Q: What is the target, and where does the binder sit?

A: It is ubiquitinyl hydrolase 1, an enzyme that removes ubiquitin from proteins. The site combines strands and loops with a largely hydrophobic helical face. Every effect described rests on a model's rating of the interface, so structures and outcomes are computed, not measured.

Q: Here is the target: MAEGGAADLDTQRSDIATLLKTSLRKGDTWYLVDSRWFKQWKKYVGFDSWDKYQMGDQNVYPGPIDNSGLLKDGDAQSLKEHLIDELDYILLPTEGWNKLVSWYTLMEGQEPIARKVVEQGMFVKHCKVEVYLTELKLCENGNMNNVVTRRFSKADTIDTIEKEIRKIFNIPDEKETRLWNKYMSNTFEPLNKPDSTIQDAGLYQGQVLVIEQKNEDGTWPRGPSTPKSAAVCWRSTPDPVRLGITSGGCRTAKIAAYSFLWKLRPRGAPA

And the starting three-helix minibinder: SEFEEELRRVVNSEPNTEEQALKALYRLANAFMYLLENAELSDEDREIVEEVIEETKEYIEFYEARRRAQ

Predicted complex (target, then binder):
Amino acid sequence: MAEGGAADLDTQRSDIATLLKTSLRKGDTWYLVDSRWFKQWKKYVGFDSWDKYQMGDQNVYPGPIDNSGLLKDGDAQSLKEHLIDELDYILLPTEGWNKLVSWYTLMEGQEPIARKVVEQGMFVKHCKVEVYLTELKLCENGNMNNVVTRRFSKADTIDTIEKEIRKIFNIPDEKETRLWNKYMSNTFEPLNKPDSTIQDAGLYQGQVLVIEQKNEDGTWPRGPSTPKSAAVCWRSTPDPVRLGITSGGCRTAKIAAYSFLWKLRPRGAPA
Amino acid sequence: SEFEEELRRVVNSEPNTEEQALKALYRLANAFMYLLENAELSDEDREIVEEVIEETKEYIEFYEARRRAQ
């Protein structure tokens, strides 16, 4: 017995069961649904054998989709850490999400938790839903002590990121800007391919991006853009930096470095 | 420290292409070079840092050779 304009329960069960088997394709959008709500829905529609045994209680309409249990208190845009697929949430492709929303609506004040499918792996590529986003640190060239943290999909483009940074720092549309990737030793690499994604640009968790505004006289505070090469990074003159590393810390650093190098070893090379 | 932050960023990166792998390798080498040039290291620690740099350099040479062959 469906409520409102929802499809009958047999149709709901069949449609969602089929859509749960959808293969992951790079660039597709999938949605998180709180597993507690989804389990109640399964009982309501008699989804599988166990749910059918519970059908005597099945007049309990699940109500609007409620994802509040997946979100951090006081921040409706941030997922709780360490959520487990199939335990805390389930993933549905866009069509499955749209059907559930059309039948039940989303709890007032909530936004869909949409995630892109990304392709990962250097040697063997596989698709996964990017449940946890990439966190970037954002600041202005003239005020780098004011850092704002924002989360982005690996599929977001440099252009999209720059536009968000302009909003964050209230940069007028008429101001020309450049975006820089800041490395250790005060080394700056230009991000000058606006159609490249975060993944294409090799930006990763915790990376610092610096936005620069062009001066009124048409000059850049950092001067003309200099092409960044791997050789330049290799030979950069270090800034005076006090490096705090304890006795024994170099061995730990070596272990971490070698673990990373192992992931990059040439295929067919001995271990 | 700045070295520890950079090391963590590099080792937790997920290169998806050989160009990204090269970039990460250069960052790794630069971080250890910076440590070698700017930190007070015991003889033992200096040898450890130099070993990591040399190993990283071998990986860089491999990927650079592949890039030039394309």

How do I tell their residues apart?

A: Numbers up to 70 are the binder's here, and higher ones the target's. Each mutant is made from the baseline, the best design so far, and compared with it.

Q: What does N16W do?

A: Loop residue Asn16 touches Gln120 and Gln199 and hydrogen-bonds to the backbone of Glu119 and Gly121. The mutant is a far poorer predicted binder. It cannot be placed reliably; perhaps tryptophan is too bulky for this polar spot.

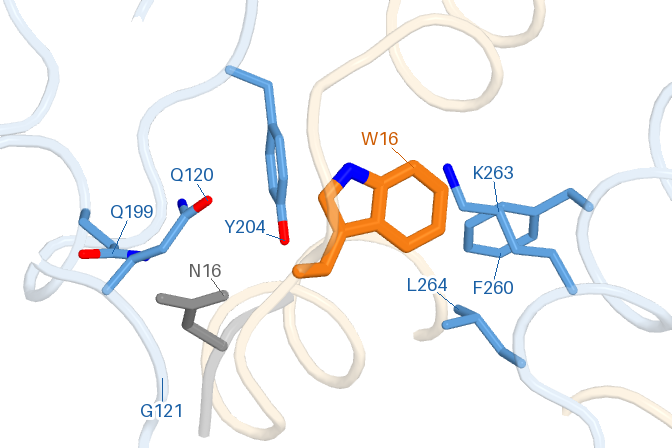
N16W is shown near Gln120, Gly121 and Gln199, with the old side chain gray, the new one orange and target residues blue. Here and below, any dashes link polar atoms that lie close in one sampled model; the discussion ignores those that don't recur across predictions.

Q: And R9T, in the first helix?

A: Arg9 hydrogen-bonds to the Gly206 backbone but lies near the similarly charged Lys137. Predicted binding is about the same, so the baseline stays. Thr9 rests against Tyr204 and Gln207, and relief from repulsion may offset the lost bond.

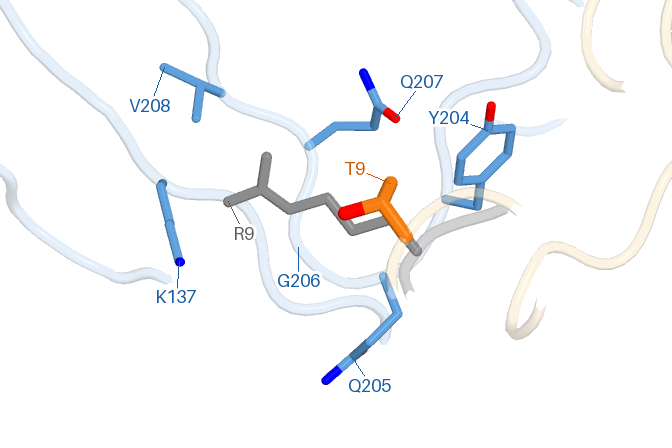
R9T is shown with Lys137, Tyr204, Gly206 and Gln207.

Q: What about E55D, in the third helix?

A: Glu55 lies against Tyr258 and Leu261. By the model, the mutant is about as likely to bind, and it is not kept. The shorter Asp55 loses Leu261 and hydrogen-bonds to Tyr258 while Glu51 stops doing so, plausibly an even trade.

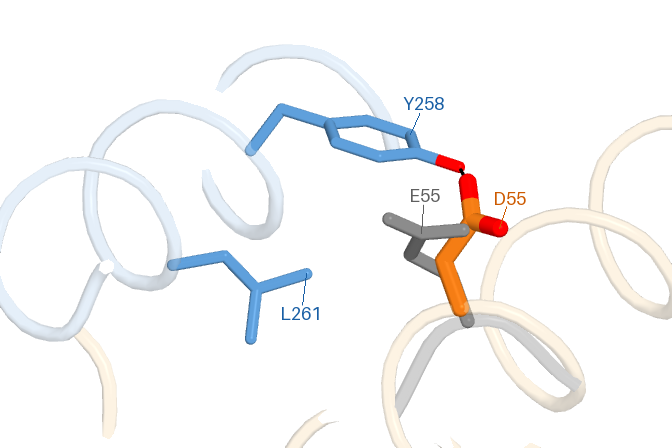
E55D appears beside Tyr258 and Leu261.

Q: How does E6L+R27D+L28Y fare?

A: Glu6 in the first helix touches Met184. In the second, Arg27 meets Tyr183 and hydrogen-bonds to Gln207, while Leu28 contacts Ala257 and Leu261. This mutant is far less likely to bind, by the model. No dependable arrangement emerges. Tyrosine might crowd the hydrophobic face, but no single change can be blamed.

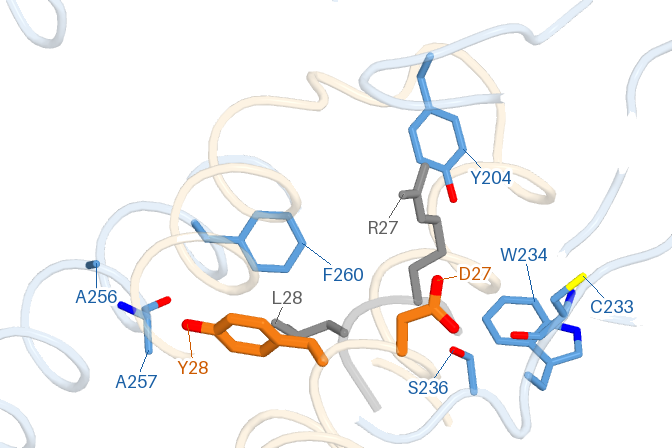
L28Y and R27D are drawn with Tyr204, Trp234, Ala257 and Phe260.

Q: And R9I+F32D+F62V?

A: Arg9 contacts Gly206, Phe32 in the second helix covers Ala253 and Ala257, and Phe62 in the third meets Pro266. The result is a poorer predicted binder. Ile9 touches Gly206 and Gln207, and Val62 keeps Pro266, but Asp32 has no lasting partner. A charge probably suits that nonpolar patch badly, though the change is not isolated.

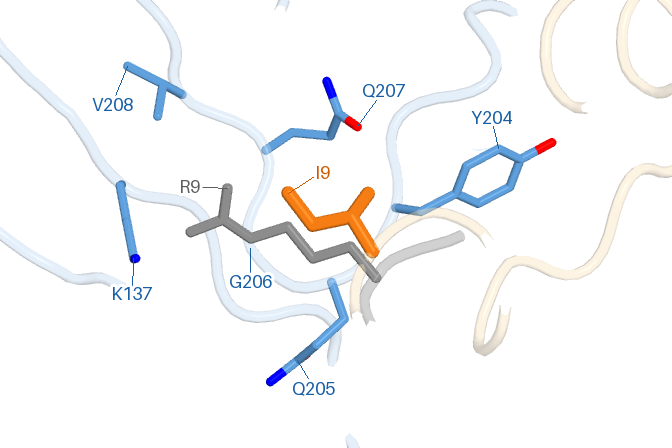
R9I is shown near Lys137, Gly206 and Gln207.

Q: What happens with V11T+E14D+N16T?

A: Val11 in the first helix touches Ala256 and Phe260. In the loop, Glu14 forms a salt bridge with Lys154, and Asn16 bonds to the target's backbone. By the model, binding becomes less likely. Thr11 keeps both neighbours, and Asp14 and Thr16 contact Gln120, but the bridge and the bonds to Glu119 and Gly121 disappear, which may explain the decline.

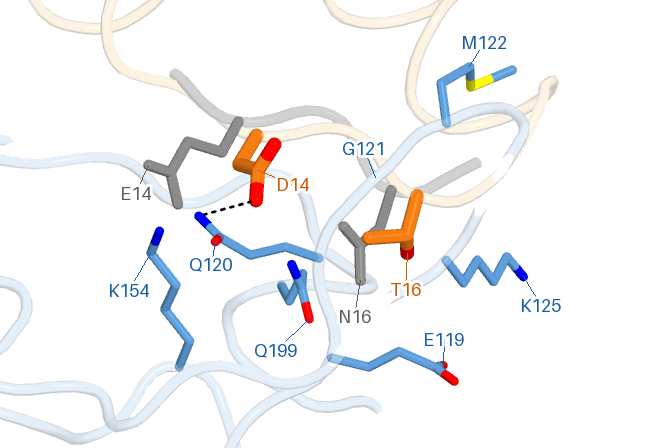
N16T and E14D appear with Glu119, Gln120, Gly121 and Lys154.

Q: And S13D, in the same loop?

A: Ser13 rests on Tyr204. Aspartate makes a poorer predicted binder. It keeps Tyr204 and its backbone bonds to Lys263, but Glu2 loses Met184 and Ser185, and Arg9 its bond to Gly206. The added charge may unsettle the first helix.

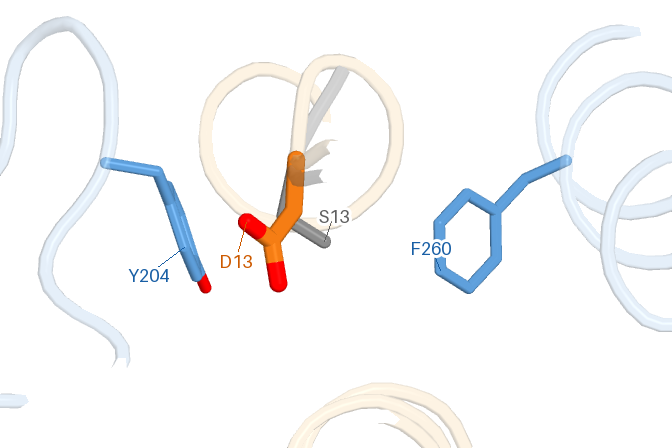
S13D is drawn with Tyr204 and Phe260.

Q: What does M33L do?

A: Met33 in the second helix leans on Trp234. The mutant is a comparable predicted binder and is not adopted. Leu33 still meets Trp234, although Asn30 no longer does, suggesting that either hydrophobic side chain serves.

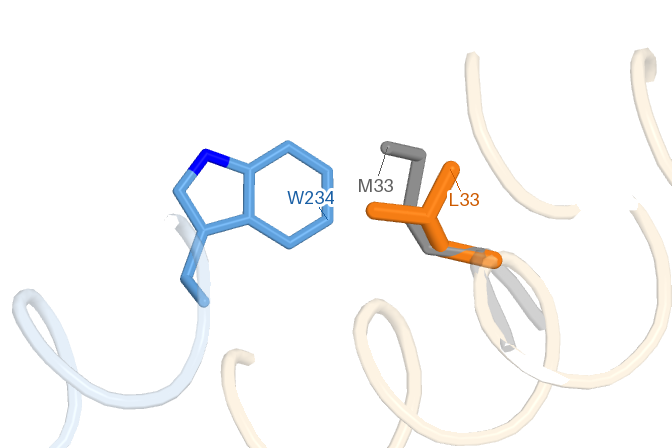
M33L is shown beside Trp234.

Q: How about N16E+E51F+E55W?

A: Asn16 bonds to Glu119 and Gly121. In the third helix, Glu51 pairs with Lys254 and hydrogen-bonds to Tyr258, while Glu55 touches Tyr258 and Leu261. The model finds this mutant less likely to bind. Glu16 pairs with Lys154 and both new rings reach Tyr258, but these gains may not repay the loss of the original polar contacts.

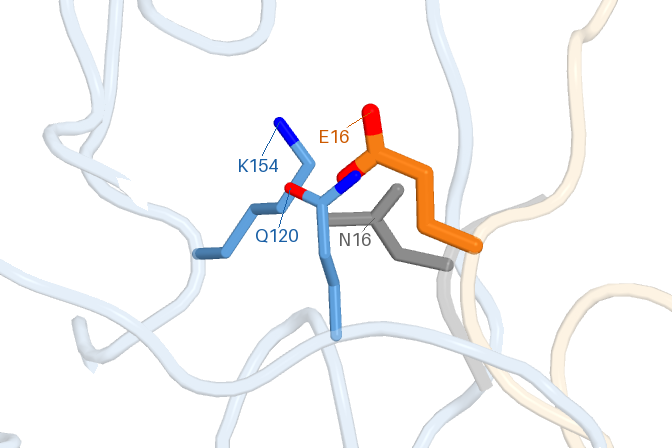
N16E appears with Gln120 and Lys154, the old binder overlaid on the new pose.

Q: And P15E+L35F+Y59R?

A: Loop residue Pro15 touches Phe260 and Leu264, and Leu35 in the second helix meets Leu243 and Ile245. Tyr59 in the third spans Leu261, Leu264, Arg265 and Pro266. Together the changes give a poorer predicted binder. Glu15 pairs with Lys263, Phe35 shifts toward Cys250, and Arg59 bonds to the Leu261 backbone. None touches Leu243 or Leu264, so reduced hydrophobic cover is a plausible cause.

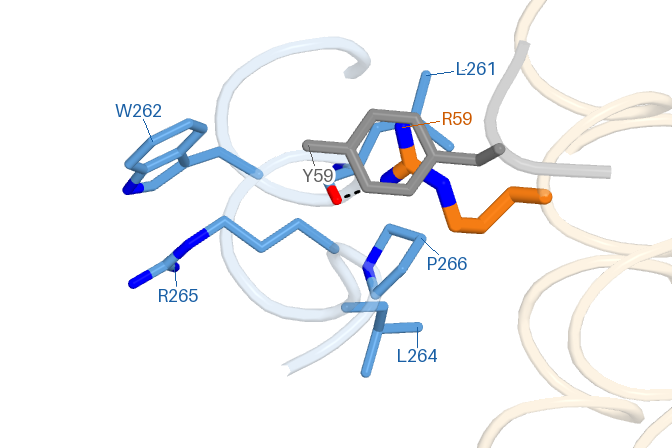
Y59R is drawn with Leu261, Leu264, Arg265 and Pro266.

Q: What about Y34V+E37R+I48M?

A: In the second helix, Tyr34 touches Met184, Ser185, Pro238, Val241 and Leu243, while Glu37 has no consistent partner. Ile48 in the third meets Cys250 and Lys254. This mutant is a better predicted binder and becomes the baseline. Val34 keeps Met184 and Ser185, Arg37 hydrogen-bonds to Thr237, and Met48 lies along Arg251 and Lys254. A smaller residue at 34 may let the neighbouring target loop settle closer, but the credit belongs to the set.

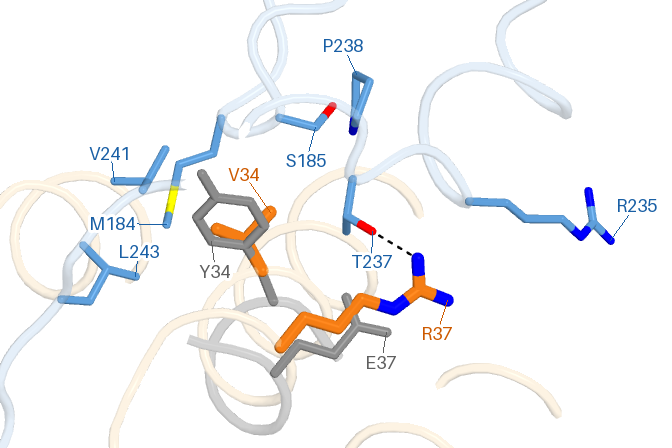
Y34V and E37R are shown with Met184, Ser185, Thr237 and Pro238.

Q: What does E51Y do on that baseline?

A: Glu51 still pairs with Lys254 and bonds to Tyr258. The modelled likelihood of binding hardly moves, so glutamate stays. Tyr51 only grazes Tyr258, suggesting that those polar links are dispensable, or offset by a new salt bridge between Glu2 and Lys182.

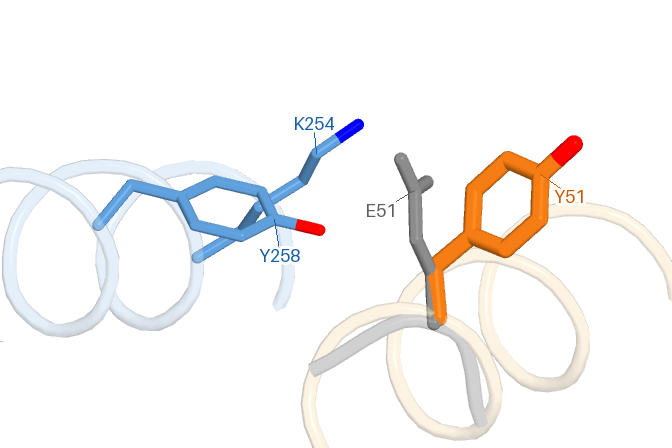
E51Y appears beside Lys254 and Tyr258.

Q: And Q20L+A21L+Y26F, all in the second helix?

A: Gln20 touches Gly202 and bonds to the Leu203 backbone, Ala21 sits against Met122 and Leu264, and Tyr26 meets Tyr183, Ala230 and Trp234. Binding is far less likely, by the model. The binder sits differently, with Phe26 on Glu86 and neither leucine holding a contact. Crowding at 21 or the lost bond at 20 could be responsible.

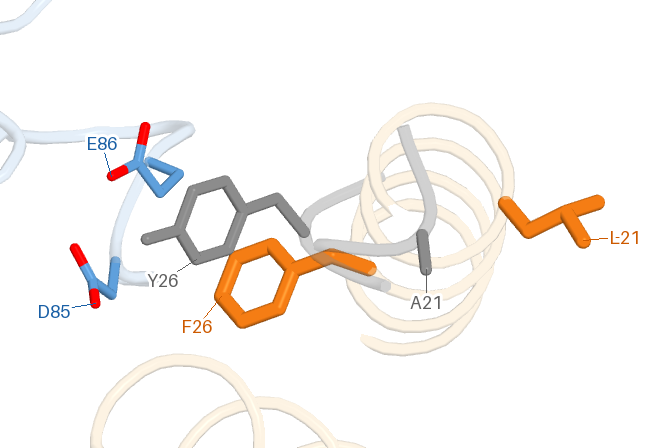
Y26F and A21L are drawn with Asp85 and Glu86, the old binder overlaid on the new pose.

Q: What about Y26F alone?

A: This strips the hydroxyl from the ring that touches Tyr183, Ala230 and Trp234. The mutant is a similar predicted binder and is not kept. Phe26 retains those partners and adds Ala231. The ring seems sufficient, which points to the leucines in the previous mutant.

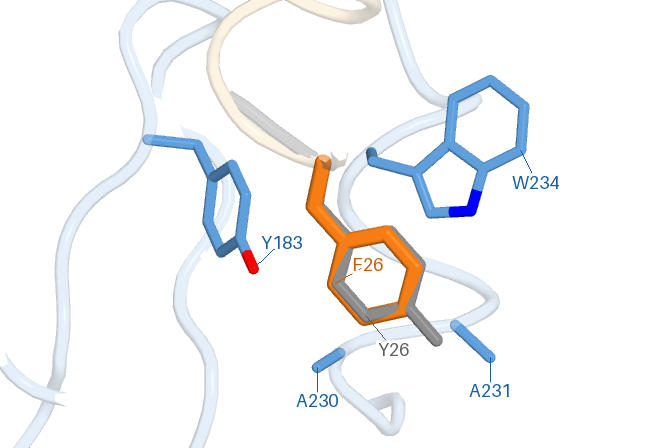
Y26F is shown with Tyr183, Ala230, Ala231 and Trp234.

Q: And R27H?

A: In this baseline, Arg27 lies against Tyr183 and Tyr204 and hydrogen-bonds to Asn181, Tyr204 and the Lys182 backbone. By the model, the mutant is more likely to bind, and it becomes the baseline. His27 stays against both tyrosines and bonds to Asn181 and Gln207, while Arg37 loses its bond to Thr237. A compact polar ring may fit this aromatic niche more comfortably.

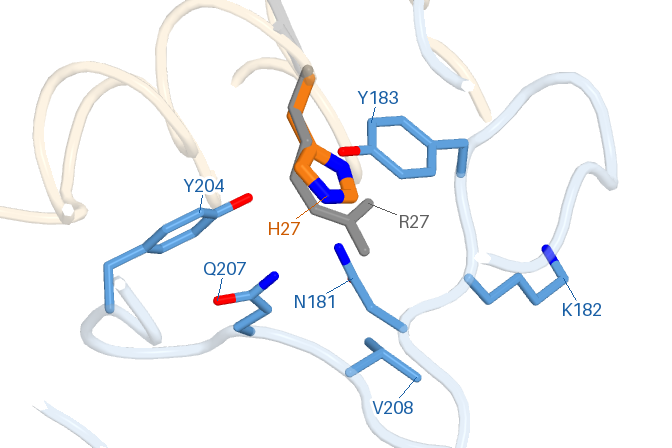
R27H appears with Asn181, Tyr183, Tyr204 and Gln207.

Q: Which design is best overall?

A: The one carrying R27H+Y34V+E37R+I48M, a far better predicted binder than the start: SEFEEELRRVVNSEPNTEEQALKALYHLANAFMVLLRNAELSDEDREMVEEVIEETKEYIEFYEARRRAQ

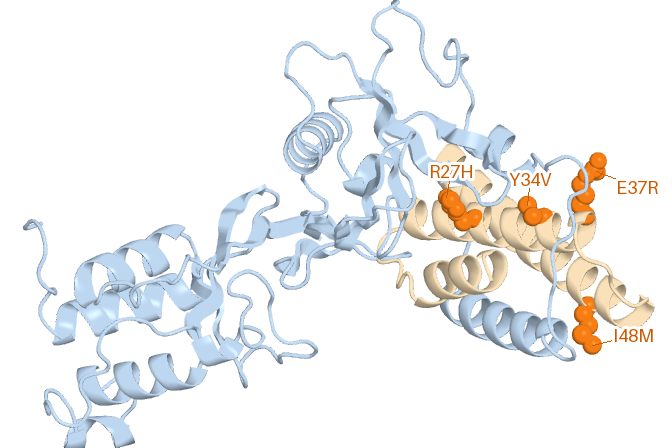
The whole final complex shows the target in pale blue and the binder in pale orange, with side chains that differ from the start as orange spheres.

Q: What does this target want from a binder?

A: The predictions favor nonpolar cover for the target helix running through Ala253, Phe260 and Leu264, supplied by the binder's Phe3, Val11, Pro15, Ala21, Leu28, Phe32 and Tyr59. Against Trp234, they accept tyrosine or phenylalanine at 26 and methionine or leucine at 33. They favor histidine at 27, and Val34, Arg37 and Met48 as a group. Positions 9, 51 and 55 each tolerate the single change tried.

They disfavor tryptophan in place of the hydrogen-bonding Asn16, and aspartate at 13. Less certainly, because those changes come in groups, they argue against acids at 15, 27 and 32, extra bulk at 21 and 28, and losing the polar Gln20.